# Fitting a helical minibinder to a DUF6970 domain

The binder covered a patch of strands and adjoining loops on a DUF6970 domain-containing protein from Chloroflexota. Valine, isoleucine and methionine made one side of this surface hydrophobic, while threonine, serine, arginine and aspartate made the other more polar.

Target sequence: MAEWALEEVSVNQDTVIVSVFLHSTAVITVTLDGNSPTRSDDTAIPVLNYVFEAVPAGQHSIHIIDVMGNAETTSVLVDWTKPIEDIAPECLADLEVKALDNPPRSITKYQTKGETVYYVVKECCDQFSDLLGADGELIGHPDGGIAGRGDGVTIFDPTDLKGEEIWPAP

Starting binder, 74 residues: SRPRLAHPTPEDKEREAQAVRAFAAEELARVKGGEELLENIDILLELAKGMKNAASFYRILDGLDAFVEQWAAQ

Predicted starting complex, target first:
Amino acid sequence: MAEWALEEVSVNQDTVIVSVFLHSTAVITVTLDGNSPTRSDDTAIPVLNYVFEAVPAGQHSIHIIDVMGNAETTSVLVDWTKPIEDIAPECLADLEVKALDNPPRSITKYQTKGETVYYVVKECCDQFSDLLGADGELIGHPDGGIAGRGDGVTIFDPTDLKGEEIWPAP
Amino acid sequence: SRPRLAHPTPEDKEREAQAVRAFAAEELARVKGGEELLENIDILLELAKGMKNAASFYRILDGLDAFVEQWAAQ
Repeated sequence: MAEWALEEVSVNQDTVIVSVFLHSTAVITVTLDGNSPTRSDDTAIPVLNYVFEAVPAGQHSIHIIDVMGNAETTSVLVDWTKPIEDIAPECLADLEVKALDNPPRSITKYQTKGETVYYVVKECCDQFSDLLGADGELIGHPDGGIAGRGDGVTIFDPTDLKGEEIWPAP
Repeated sequence: SRPRLAHPTPEDKEREAQAVRAFAAEELARVKGGEELLENIDILLELAKGMKNAASFYRILDGLDAFVEQWAAQ
């Protein structure tokens, strides 16, 4: 008879809770991508909850191991990220004014590498795209232009990023 | 059993984990499969030291002490 059993893996935003049924003599630990839990909650014995906070978005590996070497591995998907922090109000107002005068095709807000950026795609394909930082400062032109290669030095690939379209306005 | 600190420092946790490790090494030295058990105990001790909740840390340490005592008595 196994001395423990995985009962549930639950996800609430960026918190993962692993629930394990334990016989009174079982000694286990639970990891998420090799990291220890933030805490465990002993109040629901014989079911223990192992809590992992601030888990990044993406697929994660959960590993349960006991002193005898018995182990179970499972996975969990965290599909929530913290809301993207807005650009400073004065910078946003400036972008909106420019959009009214010479409307871009789109302005999309991204969170990448711990930074907020704004990706501006122009109406026509032979115009450079703009990549702006969180304060509205121009980082560069990652694509667009006649060859579609932008300025040739700015790298931005939104393929796997979740974007929030802020233009066109609702 | 060992006295529980309300807020063990990392140094406290290391000291207490090493005490459990030393006890296990001594008790399991002549036990069949003792080396493999000690490897697993080392893994569990490292993970226990990473827990922020003191009660969770001590639960693992106390459980390992009890396991070693029971296993060695067989």

Binder helices 2 and 3 lay over target Val27, Ile65, Val67 and Met68, and the loop between them reached target Pro37 and Arg39. All structures and effects on binding described here were computed, so they are plausible estimates and not measurements. Each mutant was made from, and compared with, the best binder so far, called the parent sequence.

## 1. Met51Glu/Asn53Glu

Met51Glu/Asn53Glu was predicted to strengthen binding. Glu51 gave up methionine's packing against target Pro37 and Tyr50, while Glu53 stayed against target Arg39 and added a hydrogen bond to the backbone of target Ser40. Negative charge may suit the arginine's surroundings, but neither mutation was tested alone, and neighboring contacts also shifted. Both entered the parent sequence.

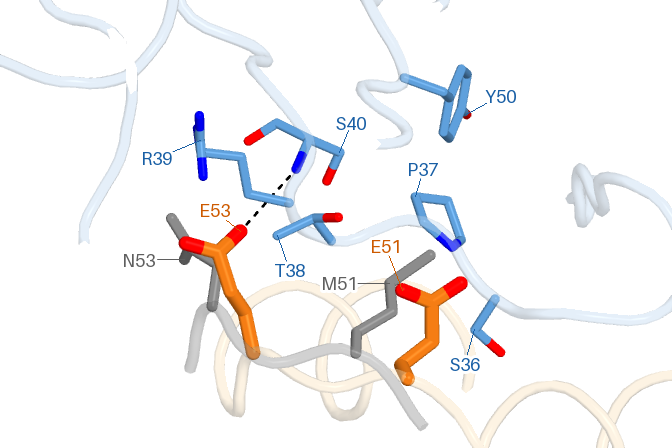
Met51Glu and Asn53Glu near target Pro37, Arg39, Ser40 and Tyr50, with old side chains gray, new ones orange and target residues blue. Only one of the repeated predictions is pictured each time, with dashes for its possible hydrogen bonds; the description keeps to bonds found in a majority of the models.

## 2. Arg59His

With Arg59His, computed binding went down sharply. Arg59, which paired with target Asp42 in the starting design, rested against target Leu48 in the parent. Histidine made no lasting contact, probably for lack of reach, and binder Leu44 lost touch with target Ile65.

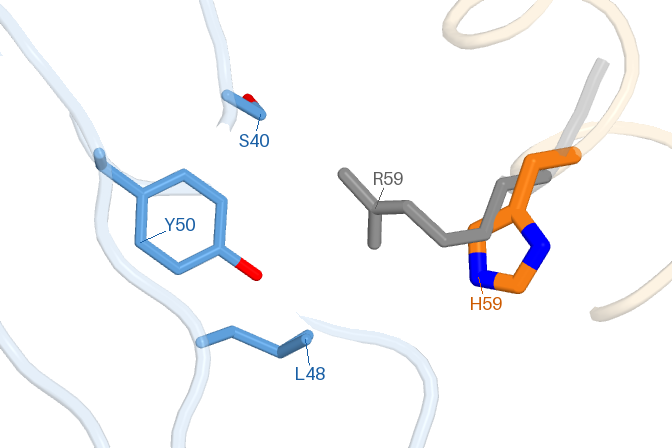
Arg59His beside target Ser40, Leu48 and Tyr50.

## 3. Asn40His/Glu53Asn

The Asn40His/Glu53Asn mutant ranked lower. His40 kept the hydrogen bond to the target backbone at Val67 and added one at Gly69, whereas Asn53 lost the bond to target Ser40. That loss, or the lost charge, may have outweighed the new contacts, though histidine could have carried its own cost.

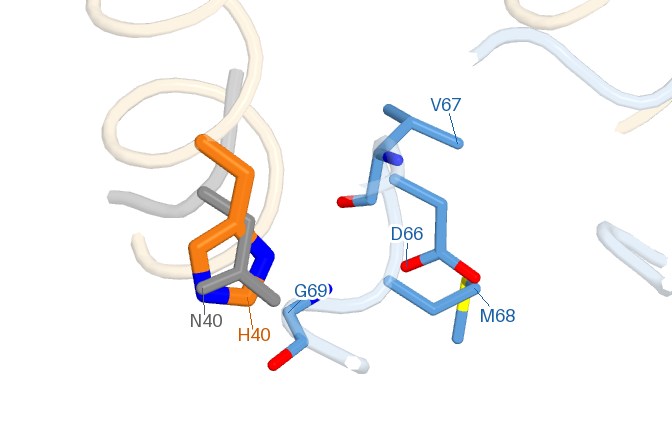
Asn40His with target Val67, Met68 and Gly69.

## 4. Lys52Phe/Arg59Met

Lys52Phe/Arg59Met was computed to be highly unfavorable. In the parent, Lys52 grazed target Pro37 and Thr38, and Arg59 met target Leu48. The mutant could not be placed reliably on the target, so its contacts offered no explanation.

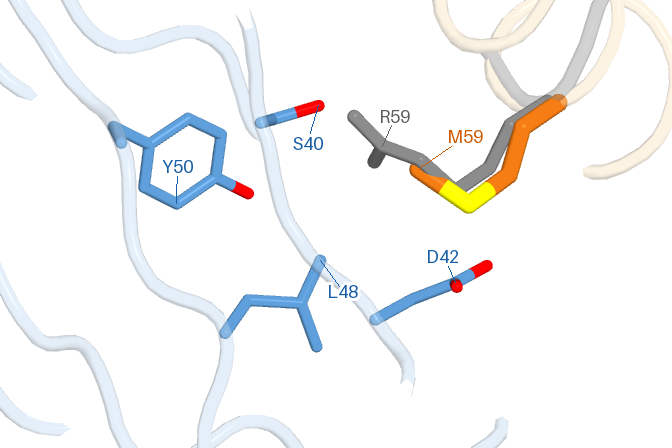
Arg59Met, overlaid on the parent's pose, near target Asp42, Leu48 and Tyr50.

## 5. Glu53Gln/Arg59Tyr

Glu53Gln/Arg59Tyr was predicted to weaken binding greatly, and no dependable binding mode emerged. The pair removed the negative charge beside target Arg39 and replaced the flexible arginine near target Leu48 with a rigid ring. Either change could have been responsible.

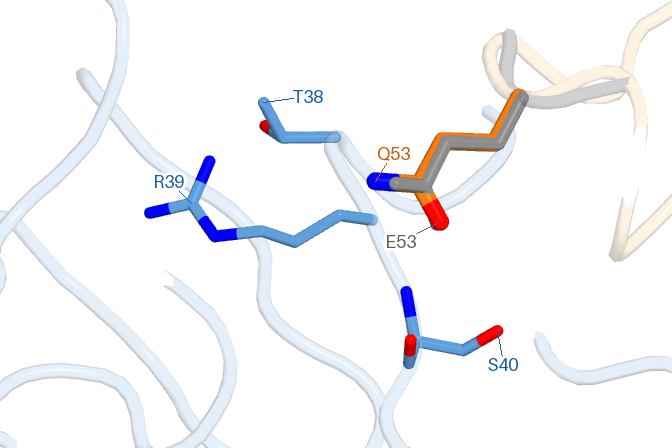
Glu53Gln, overlaid on the parent's pose, beside target Thr38, Arg39 and Ser40.

## 6. Lys52Trp

Lys52Trp ranked below the parent sequence. Tryptophan settled against target Thr38, which lysine had only brushed, so the contacts did not explain the decline. A large aromatic ring may gain little at this polar edge.

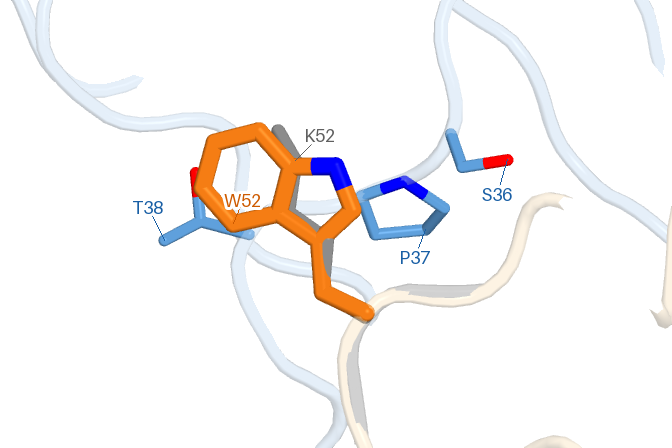
Lys52Trp next to target Ser36, Pro37 and Thr38.

## 7. Gly63Val

Computed binding fell steeply with Gly63Val. Gly63, in helix 3, lay just within reach of target Val27, and the mutant had no well-defined position on the target. Glycine lacks a side chain, so a branched valine may have crowded a close approach.

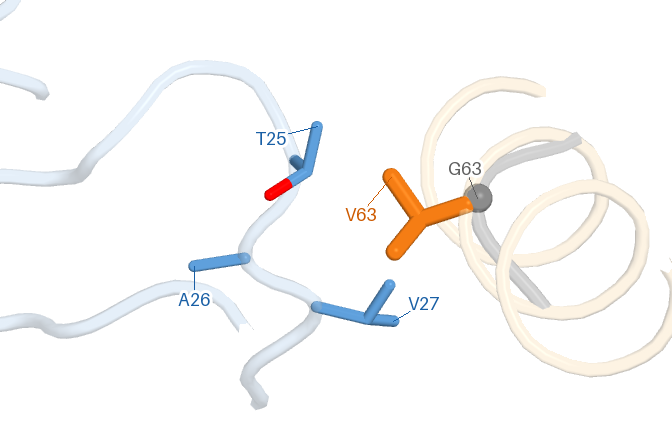
Gly63Val, overlaid on the parent's pose, near target Thr25, Ala26 and Val27.

## 8. Glu51Arg/Phe67Tyr

Glu51Arg/Phe67Tyr ranked far lower, and its placement was uncertain. Binder Phe67 had nestled against target Met1, Val67 and Met68, where a tyrosine hydroxyl could be costly to bury. Arg51 also reversed a charge in the binder loop, so the cause remained ambiguous.

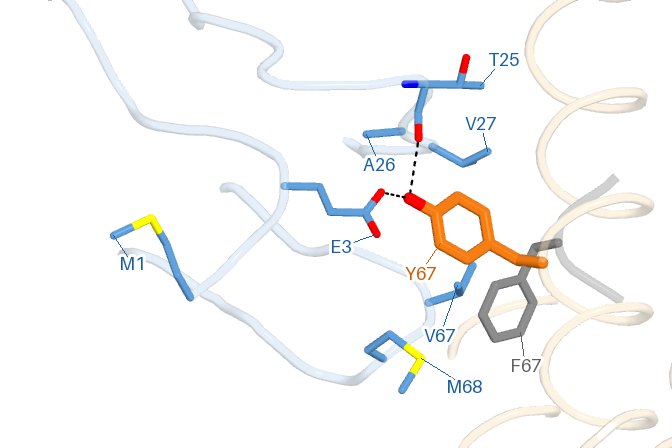
Phe67Tyr among target Met1, Val27, Val67 and Met68.

## 9. Trp71Leu

Trp71Leu left computed binding essentially unchanged. Leucine lost tryptophan's contacts with target Met1 and Met68, and binder Leu44 drew away from target Ile65. The packing at this end of helix 3 apparently contributed little. The parent sequence kept Trp71.

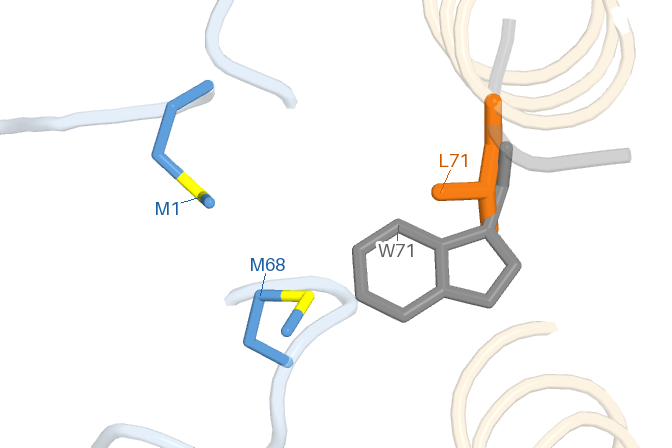
Trp71Leu with target Met1 and Met68.

## 10. Leu47Gln/Lys52Gln

Computed binding went up with Leu47Gln/Lys52Gln. Leu47 had leaned on target Thr29 and Ile65. Gln47 instead hydrogen-bonded to Thr29, touched target Thr31 and bonded through its backbone to target Ser36, replacing a similar bond from binder Gly50. Gln52 came to rest against target Thr38.

An amide can pair with a threonine hydroxyl as leucine cannot, which may explain part of the gain, but the two mutations were not separated. Both were carried forward.

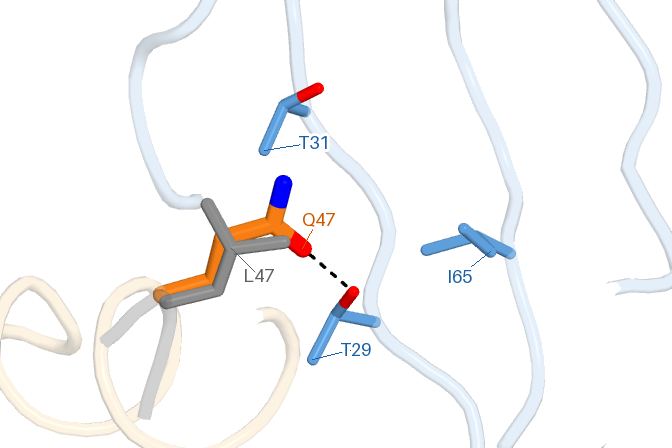
Leu47Gln facing target Thr29, Thr31 and Ile65.

## 11. Leu37Ile/Leu64Phe

Leu37Ile/Leu64Phe was predicted to weaken binding severely. Leu37 had covered target Met68, and Leu64 target Val27 and Val67, but the mutant gave no trustworthy complex. Both replacements were hydrophobic, which suggested a problem of shape: isoleucine branches nearer the backbone, and phenylalanine is bulkier.

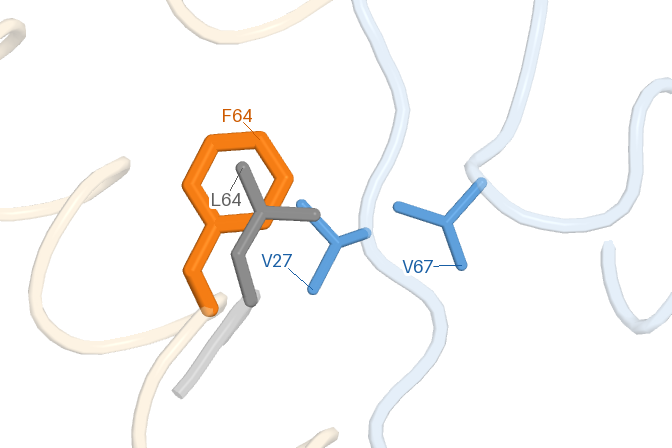
Leu64Phe beside target Val27 and Val67.

## 12. Gln52Phe/Leu64Val

The Gln52Phe/Leu64Val pair ranked far below the parent sequence. Phe52 only skimmed target Pro37 and Thr38, while the shorter Val64 lost target Val67 and scarcely reached Val27. Looser packing at the mutated sites presumably outweighed the contacts gained by binder Leu37 and Ile60.

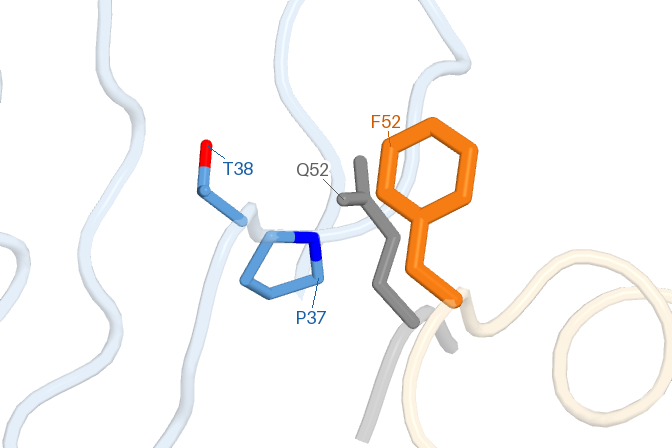
Gln52Phe near target Pro37 and Thr38.

## 13. Ile41Arg/Glu51Gln

Ile41Arg/Glu51Gln was computed to be strongly unfavorable, with no reliable arrangement of the two chains. Ile41 had sat against target Val67, a hydrophobic setting likely to resist a charged arginine. Neutralizing Glu51 beside target Pro37 may also have contributed.

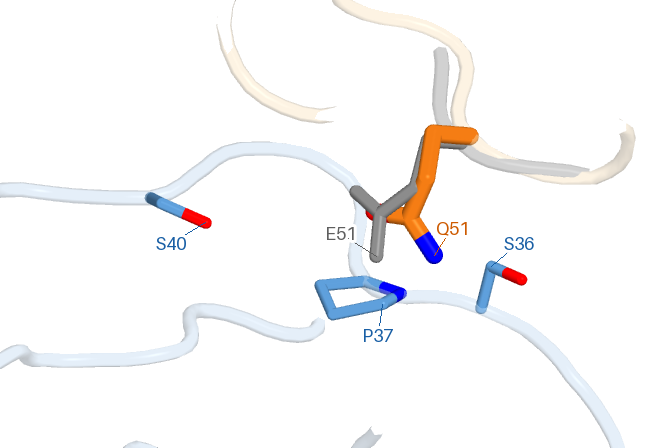
Glu51Gln, overlaid on the parent's pose, with target Ser36, Pro37 and Ser40.

## 14. Glu53Lys

Glu53Lys alone sent computed binding far down. Lysine lost both the packing against target Arg39 and the hydrogen bond to the backbone of target Ser40. Binder Glu51 switched from target Pro37 to Ser40, while binder Ser56 lost its bond to that serine. Repulsion from Arg39 was a likely cause, consistent with the lower ranks of the double mutants that neutralized position 53.

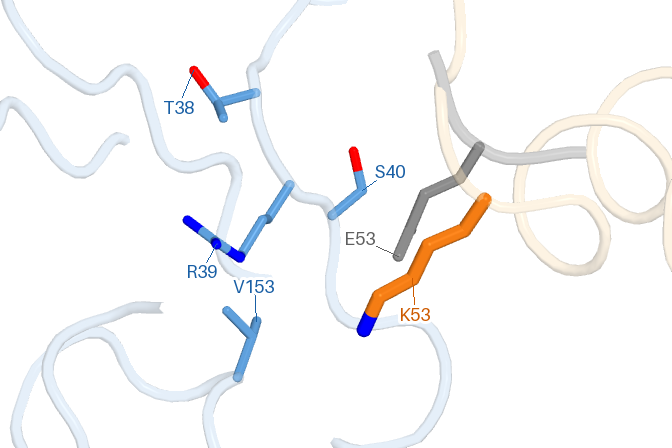
Glu53Lys beside target Thr38, Arg39 and Ser40.

## 15. Gln47Val/Glu51Arg

Gln47Val/Glu51Arg ranked much lower, and its orientation on the target was unresolved. Valine could not supply glutamine's side-chain hydrogen bond to target Thr29, and it generally suits helices less well. Arg51 again brought positive charge into the loop, so neither mutation could be singled out.

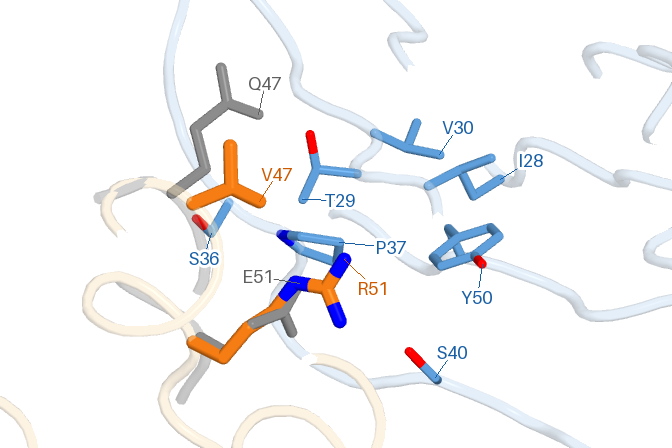
Gln47Val and Glu51Arg, overlaid on the parent's pose, near target Thr29, Ser36 and Pro37.

## 16. Leu44Phe

A large loss of binding was predicted for Leu44Phe. Leu44 occupied the center of the interface, touching target Val27, Thr29, Ile65, Asp66 and Val67. The mutant found no convincing fit, probably because the ring was too large for this enclosed site.

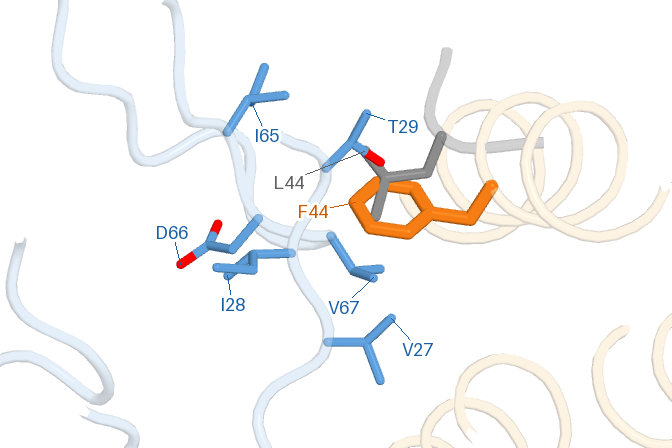
Leu44Phe among target Val27, Thr29, Ile65 and Val67.

## 17. Ile41Thr/Glu53Asp

Ile41Thr/Glu53Asp was computed to be unfavorable. Thr41 made only marginal contact with target Val67. Asp53 kept its charge and its place against target Arg39 but lost the bond to the backbone of target Ser40. Each side chain may have been too short for its role.

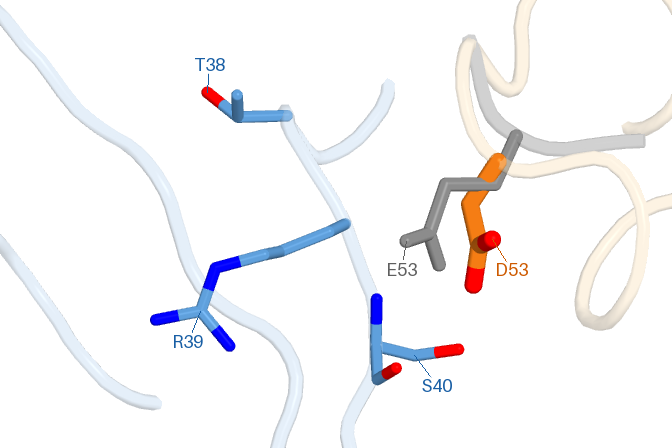
Glu53Asp with target Thr38, Arg39 and Ser40.

## 18. Gln47Asp

Gln47Asp ranked higher and was kept. Aspartate preserved glutamine's contacts with target Thr29, Thr31 and Ser36. Elsewhere, binder Glu51 gained contact with target Ser36 and binder Ile60 with target Thr29, while binder Ser56 lost its bond to target Ser40. A carboxylate may accept the threonine's hydrogen bond more strongly than an amide, though the contacts alone did not settle this.

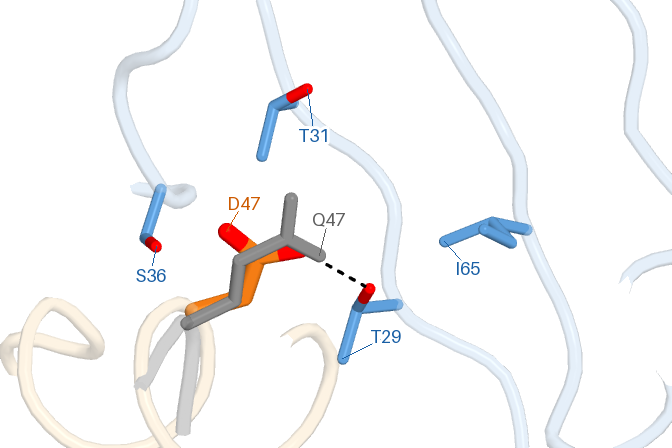
Gln47Asp facing target Thr29, Thr31 and Ser36.

## What the target wants from a binder

The best design, mutant 18, carried Leu47Asp/Met51Glu/Lys52Gln/Asn53Glu and ranked far above the starting binder.

Final sequence: SRPRLAHPTPEDKEREAQAVRAFAAEELARVKGGEELLENIDILLEDAKGEQEAASFYRILDGLDAFVEQWAAQ

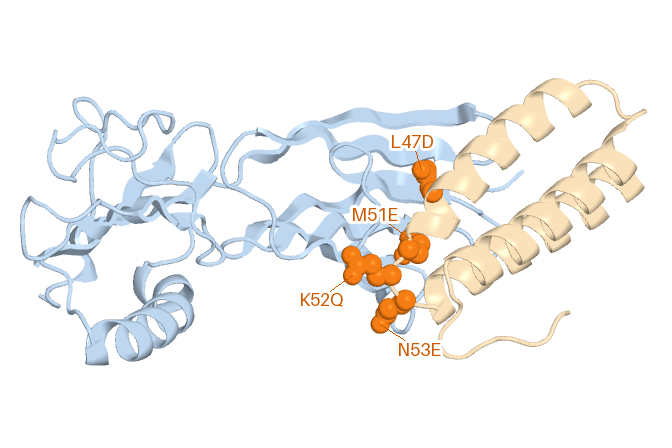
The final complex, with the target pale blue, the binder pale orange and side chains that differ from the start shown as orange spheres.

Over the hydrophobic patch, the predictions favored closely fitted nonpolar side chains. Binder Leu44 sat at the center, with Leu37, Ile41, Leu64 and Phe67 covering target Val27, Val67 and Met68, and binder Asn40 bonding to the target backbone. Extra bulk at binder positions 44 and 63 was strongly disfavored, whereas Trp71 tolerated leucine.

On the polar side, they favored a hydrogen-bonding residue at binder position 47, preferably aspartate, facing target Thr29. Glutamate at 53 appeared to offer both the charge for target Arg39 and the length to reach target Ser40. Binder Glu51 and Gln52 were also preferred, although each entered with a second mutation, and Arg59 was worth retaining despite having no steady contact in the final model.

The predictions argued against lysine at 53 and aromatic residues at 52. Arginine at 51 and polar or charged residues at 41 also looked unfavorable, but that evidence came only from double mutants.